The target was a ChrR-like cupin domain-containing protein from Gammaproteobacteria.

Target sequence: MSMLPMLVKDHDELLTLNNNEMPIYKDIMVPGLDVQPQYVDVNRGIWVLRVMFHPGVRLPMHYHTGTVHLWTLSGKWNYVEYPDQPQTAGCYLFEPGGSIHTFNVPEDNTEVTDTLMLVEGANVNFDENFDENGQYHSMLDANSITLLIEQYIQENGLEPASYIKPSMPDYAKNIKG

Starting minibinder: SIEEEVEEGMRQYLRMLSRLLEYRKLPKDPEYRERLRRAARRMLLYRFGDDGVEAIVSRYVEN

Co-folded model of the target and the binder:
């Protein structure tokens, strides 16, 4: 047994994806939110996505269990809680774990808001007023996004997705059946 | 019952979407409604995993 970090064998070589050659998974969770996965590591809980937001898309208020690194490539967006800090092409945003915010894409944008996100852990969505009987929240993580993309692929008769993923330990391969 | 849970899940999805649209009415054009049906189905399948999701989603998206 090696005491050094085990490099995943599937990563013995440089791996390259070209988003121009990959499908866009459209309306993955709501109309106007499109994704292209880059790297998804269920074991470490790391998920890297290109996310494209059409004008007027807003995400629920949510809490992150880990960090987010977010690059804005085009368009404009802001957190509702920080209206004086709009994000435009060239911006890099770091979110510490535990930050709570509401992602907003202005309705009057004239182009798609294109982003690249590296997320560690999970998004825990919550809303103070999501129903009349009490609170409810949902969680999205690296595994969630793979399942949603797989469902999209099945619905549309597409080839299996070819985004980068590390080799999975045997126990993880059996968890979803 | 799972059917009751799925139906409540669909109502929650639509409330979330309504809030995201700042309570504007959903567009009624057939192309948007089809996109909405597919997205909602996917989210509910992810959450609940099974049968009946399609019928419930269709009932709530059709007018």

All structures and effects on binding described here were predicted by computation, and none was measured.

## Variant 1: Arg19→Tyr

Arg19, in the binder's first helix, lay against the target's Asp127. With tyrosine there, predicted binding was greatly reduced. The variant could not be placed reliably on the target, perhaps because this acidic spot suits a flexible, positive side chain.

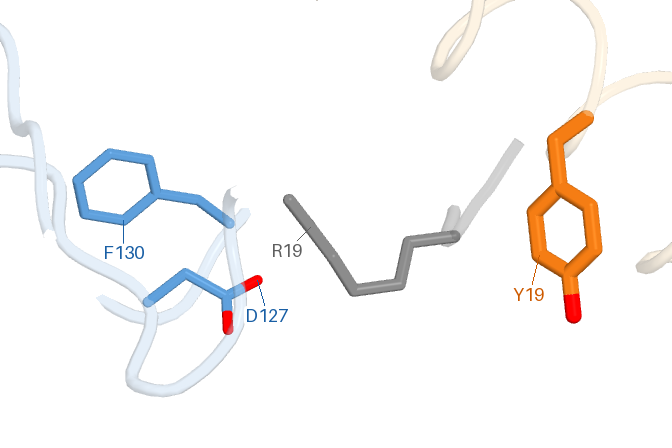
Arg19→Tyr on the earlier pose, with the old side chain gray, the new one orange and target Asp127 and Phe130 blue. These views use one predicted model apiece and draw its polar contacts as dashes; a bond that most other predictions lack is treated as absent in the text.

## Variant 2: Tyr32→Arg

Tyr32, in the binder's third helix, rested on target Pro31. Arginine made a poorer predicted binder, with no dependable binding mode. Aromatic rings stack well on proline, and arginine probably replaced that surface badly.

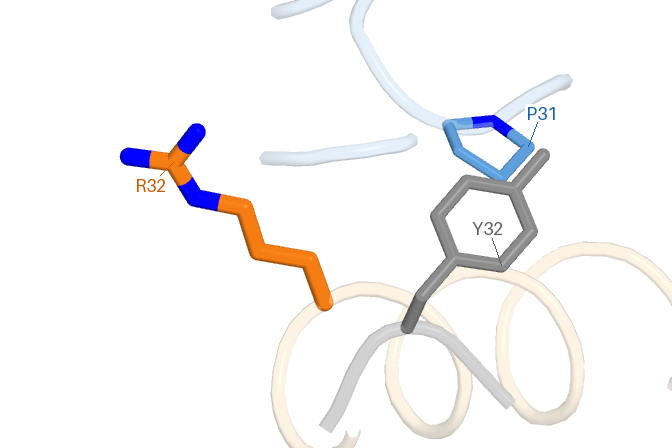
Tyr32→Arg on the earlier pose, beside target Pro31.

## Variant 3: Arg19→Val

Binder Arg19, the neighbor of target Asp127, was next changed to valine. Computed binding fell sharply, and the complex became uncertain. Neither a large nor a small neutral residue had replaced arginine, suggesting that its charge or reach mattered.

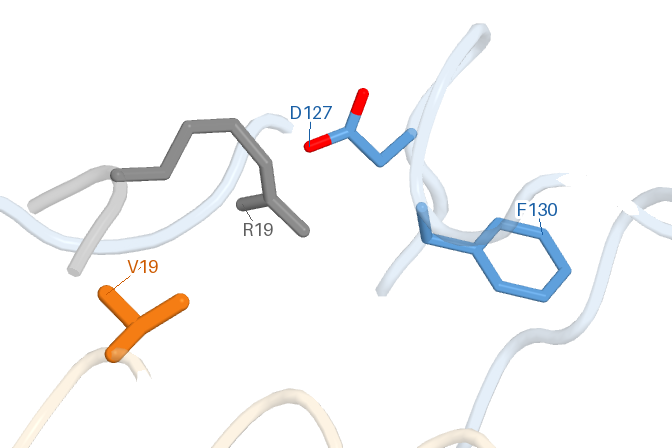
Arg19→Val on the earlier pose, near target Asp127 and Phe130.

## Variant 4: Arg38→Thr

From the binder's third helix, Arg38 only grazed target Glu155 and Asn156. Threonine reduced predicted binding and left the binder's placement in doubt. Attraction between opposite charges may have counted even without close packing.

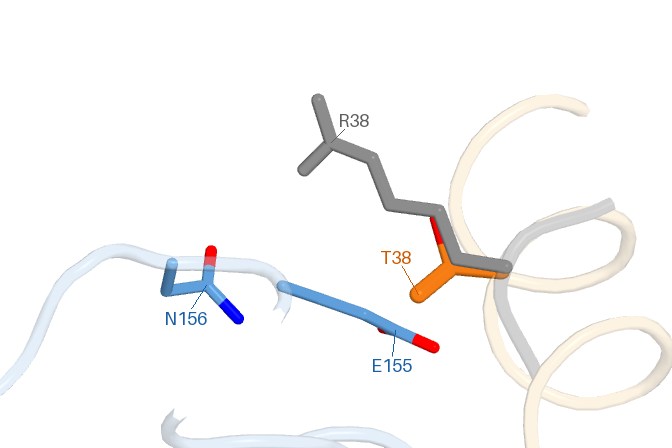
Arg38→Thr on the earlier pose, with target Glu155 and Asn156.

## Variant 5: Leu20→Gln

Leu20, in the loop after the binder's first helix, sat against target Arg58, Leu59 and Pro60. Glutamine improved predicted binding, giving the best design so far.

Gln20 still touched target Arg58 and Leu59 and added a hydrogen bond to the Arg58 backbone, while binder Arg19 gained one to target Asn129. An amide probably suited this accessible stretch of backbone better than a hydrocarbon did.

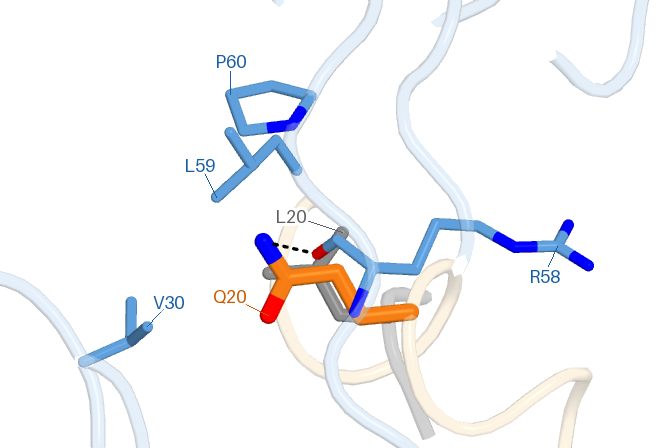
Leu20→Gln among target Val30, Arg58, Leu59 and Pro60.

## Variant 6: Met43→Leu

In the Gln20 design, Met43 of the third helix contacted target Met29 and Leu148. The leucine variant was expected to be a much weaker binder and had no convincing fit. Both residues are hydrophobic, so methionine's unbranched, adaptable shape was the likely difference.

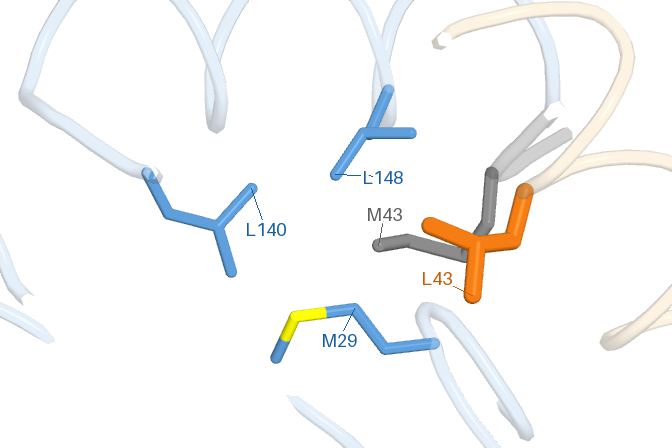
Met43→Leu on the earlier pose, with target Met29, Leu140 and Leu148.

## Variant 7: Arg35→Glu

Arg35, on the same binder helix, leaned on target Asp27 and formed a salt bridge with it. Reversing the charge sent computed binding far down. No reliable complex emerged, plausibly because attraction had turned into repulsion.

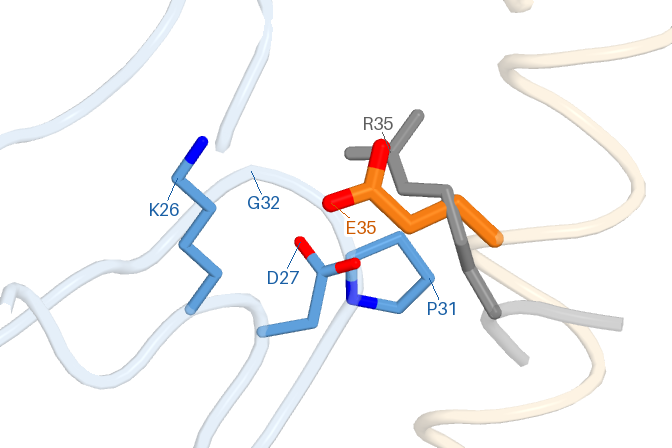
Arg35→Glu on the earlier pose, near target Lys26, Asp27, Pro31 and Gly32.

## Variant 8: Tyr13→Thr

Tyr13, in the binder's first helix, hydrogen-bonded to the backbone of target Met29 and touched the adjacent Val30. Threonine gave a far poorer predicted binder whose position was unresolved. It also has a hydroxyl, but was probably too short to reach the same backbone.

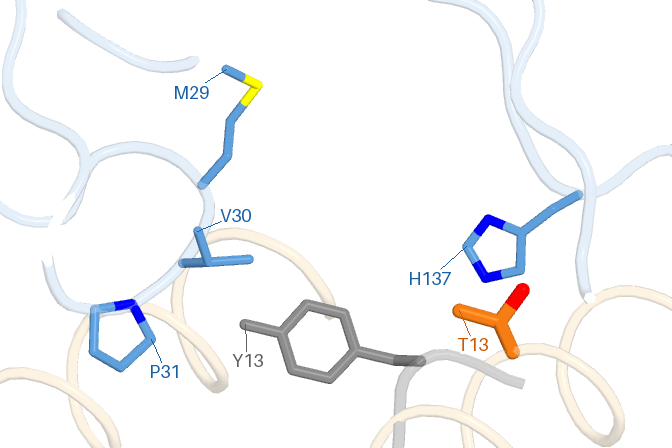
Tyr13→Thr on the earlier pose, with target Met29, Val30, Pro31 and His137.

## Variant 9: Arg41→Asn

A salt bridge joined Arg41, in the binder's third helix, to target Glu155. Predicted binding dropped steeply with asparagine, and no trustworthy arrangement was found. A short, neutral amide presumably could not replace the ion pair.

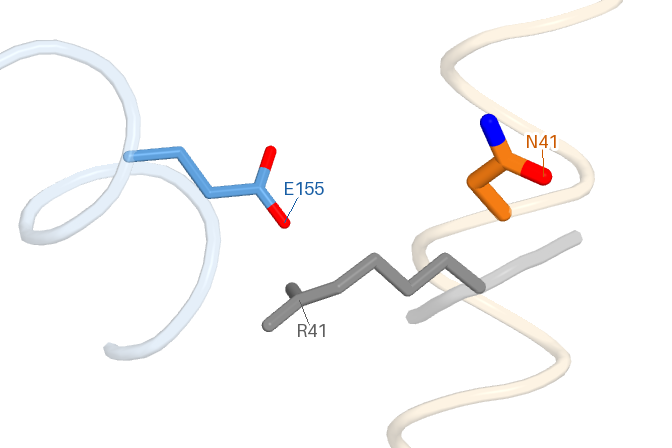
Arg41→Asn on the earlier pose, beside target Glu155.

## Variant 10: Leu21→Ala

Leu21, in the binder's second helix, had no consistent contact with the target. Computed binding went up with alanine, which joined Gln20 in the best design so far.

Ala21 only brushed target Glu128. Binder Arg19 gained contact with target Arg58 but lost its bond to Asn129, and Gln20 lost its packing and hydrogen bond with Arg58. These exchanges did not clearly explain the improvement.

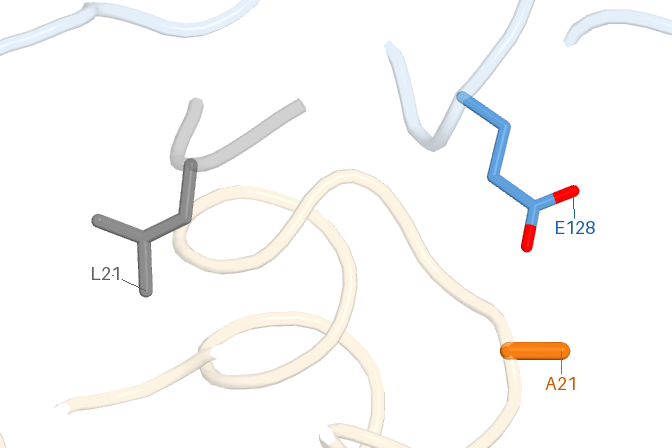
Leu21→Ala near target Glu128, with the old binder laid onto the new pose.

## Variant 11: Tyr46→Val

Tyr46, in the binder's third helix, lay against target Ser144, Leu147 and Leu148, hydrogen-bonding to Ser144 and the Met139 backbone. Valine left predicted binding essentially unchanged, and tyrosine was retained. Val46 touched only the two leucines, suggesting that hydrophobic contact supplied much of this position's value.

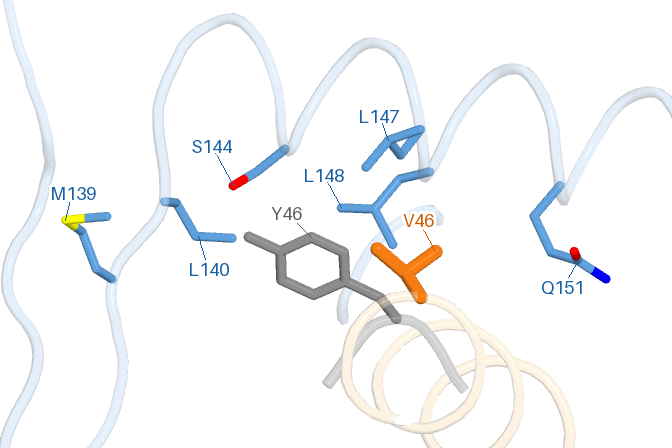
Tyr46→Val with target Met139, Ser144, Leu147 and Leu148.

## Variant 12: Arg47→Met

The next binder residue, Arg47, made a hydrogen bond to target His137. With methionine, predicted binding was much reduced and the docking was uncertain. The likely cause was the loss of arginine's hydrogen-bond donors or its charge.

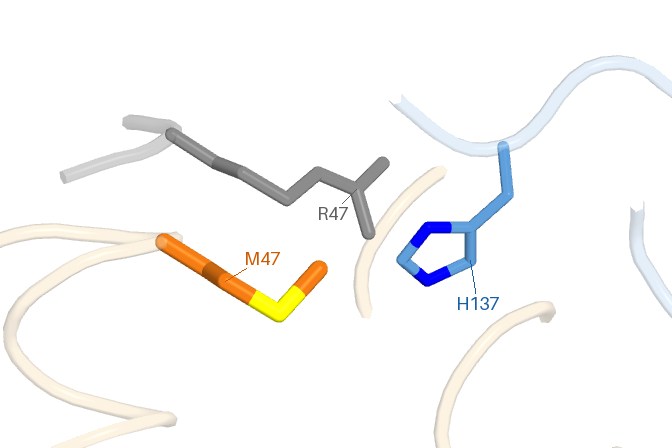
Arg47→Met on the earlier pose, beside target His137.

## Variant 13: Tyr13→His

This mutation put a smaller ring in place of binder Tyr13, which engaged target Val30 and the Met29 backbone. The result was a far poorer predicted binder.

His13 merely skimmed both residues and lacked the hydrogen bond, although binder Arg19 gained a salt bridge to target Glu128. As with threonine, insufficient reach was a plausible reason.

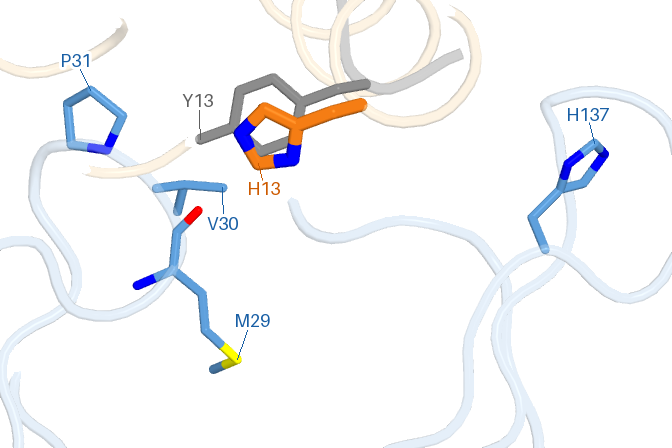
Tyr13→His among target Met29, Val30, Pro31 and His137.

## Variant 14: Leu36→Val

Leu36, in the binder's third helix, pressed against target Pro31. The valine variant was expected to be a stronger binder and became the best design so far, keeping Gln20 and Ala21.

Val36 itself hardly reached Pro31. Elsewhere, binder Gln12 gained a hydrogen bond to target Asp127, and Gln20 recovered its packing and backbone bond with target Arg58. Binder Arg19 and Arg42 lost packing against target Arg58 and Leu148, respectively. The smaller side chain may have let the whole binder settle more favorably.

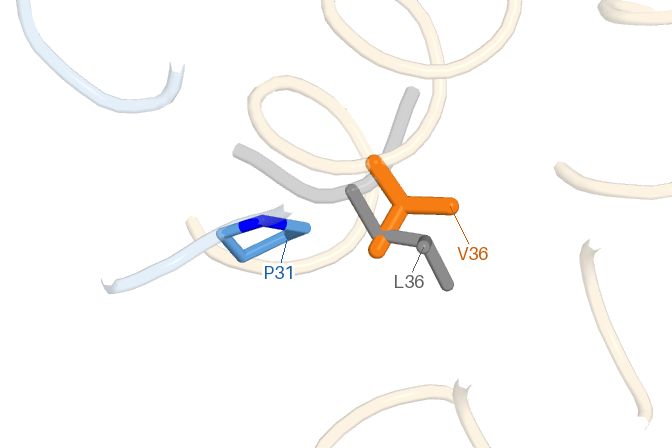
Leu36→Val beside target Pro31.

## Variant 15: Arg15→Met

Arg15, in the binder's first helix, formed a salt bridge with target Asp127. Methionine lowered computed binding. It made only glancing contact with target Asn129, and binder Gln12 and Gln20 lost their hydrogen bonds. A new bond from binder Arg19 to the target's Gly56 backbone apparently did not offset these losses and the missing ion pair.

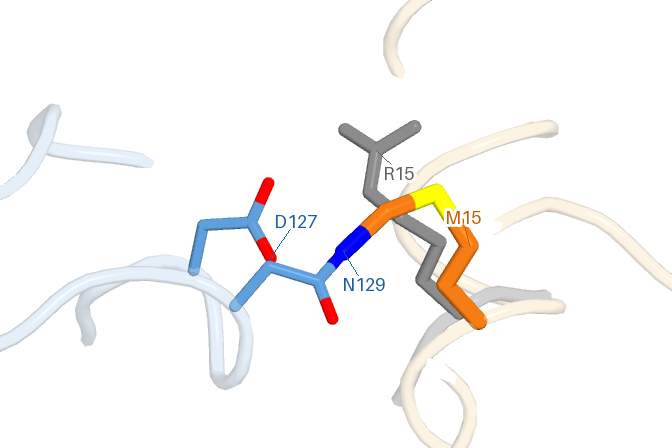
Arg15→Met with target Asp127 and Asn129.

## Variant 16: Ala21→Ile

In the best design so far, Ala21 now touched target Glu107 and shared a backbone-to-backbone hydrogen bond with target Gly56. Predicted binding was reduced with isoleucine. Like leucine before it, Ile21 made no lasting contact, and the hydrogen bonds of binder Gln12 and Gln20 disappeared. Bulk here probably kept the backbones apart.

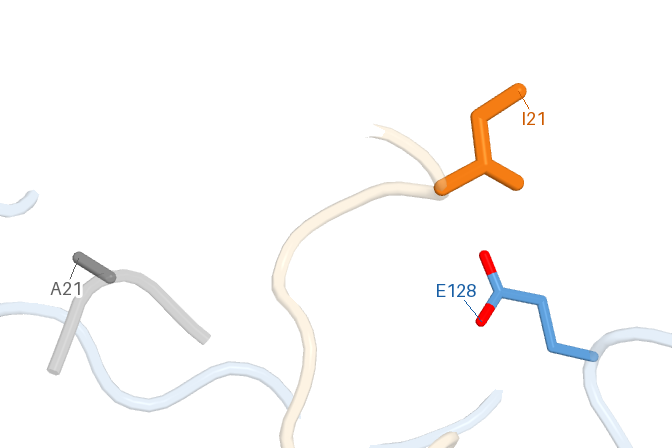
Ala21→Ile near target Glu128, with the old binder laid onto the new pose.

## Variant 17: Val36→Trp

Binder Val36 had only marginal contact with target Pro31. Computed binding went down greatly with tryptophan. The new ring did rest against Pro31, but binder Gln12 lost its bond to target Asp127. Valine, leucine and tryptophan ranked in that order, suggesting that added bulk disturbed the fit elsewhere.

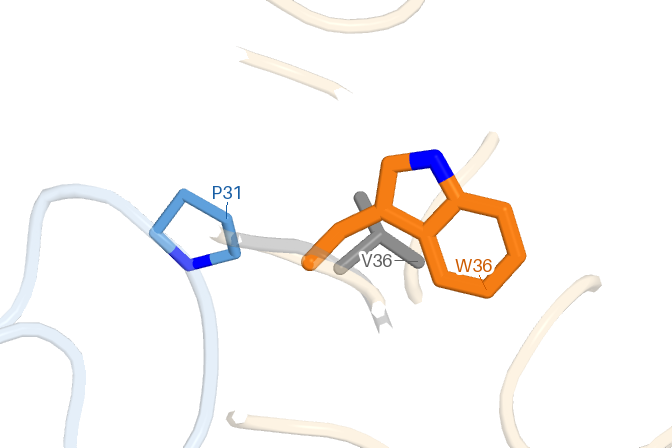
Val36→Trp beside target Pro31.

## The design and its interface

The best design overall was variant 14, carrying Leu20→Gln, Leu21→Ala and Leu36→Val. It was a far better predicted binder than the start, with a confidently modelled interface.

Final sequence: SIEEEVEEGMRQYLRMLSRQAEYRKLPKDPEYRERVRRAARRMLLYRFGDDGVEAIVSRYVEN

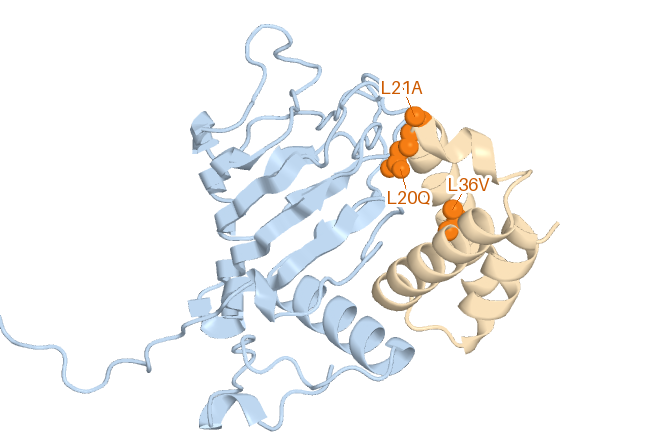
The final complex, with the target pale blue, the binder pale orange and side chains that differ from the start as orange spheres.

The predictions favored a binder that covered the target's Met29–Pro31 loop with well-matched side chains: Tyr13 to reach its backbone, Tyr32 against the proline, and flexible Met43 against target Met29 and Leu148. Around this patch they favored arginines, with binder Arg15 and Arg19 near target Asp127 and Glu128, Arg35 at target Asp27, Arg38 and Arg41 at target Glu155, and Arg47 at the target's His137 backbone. Binder Arg24 and Arg42 also formed salt bridges but were never varied.

Elsewhere on the binder, predicted binding was best with a hydrogen-bonding amide at position 20 and small side chains at 21 and 36, while position 46 accepted tyrosine or valine. The predictions argued against neutralizing or reversing the tested arginines, shortening Tyr13, putting arginine at 32 or leucine at 43, and adding bulk at 21 or 36.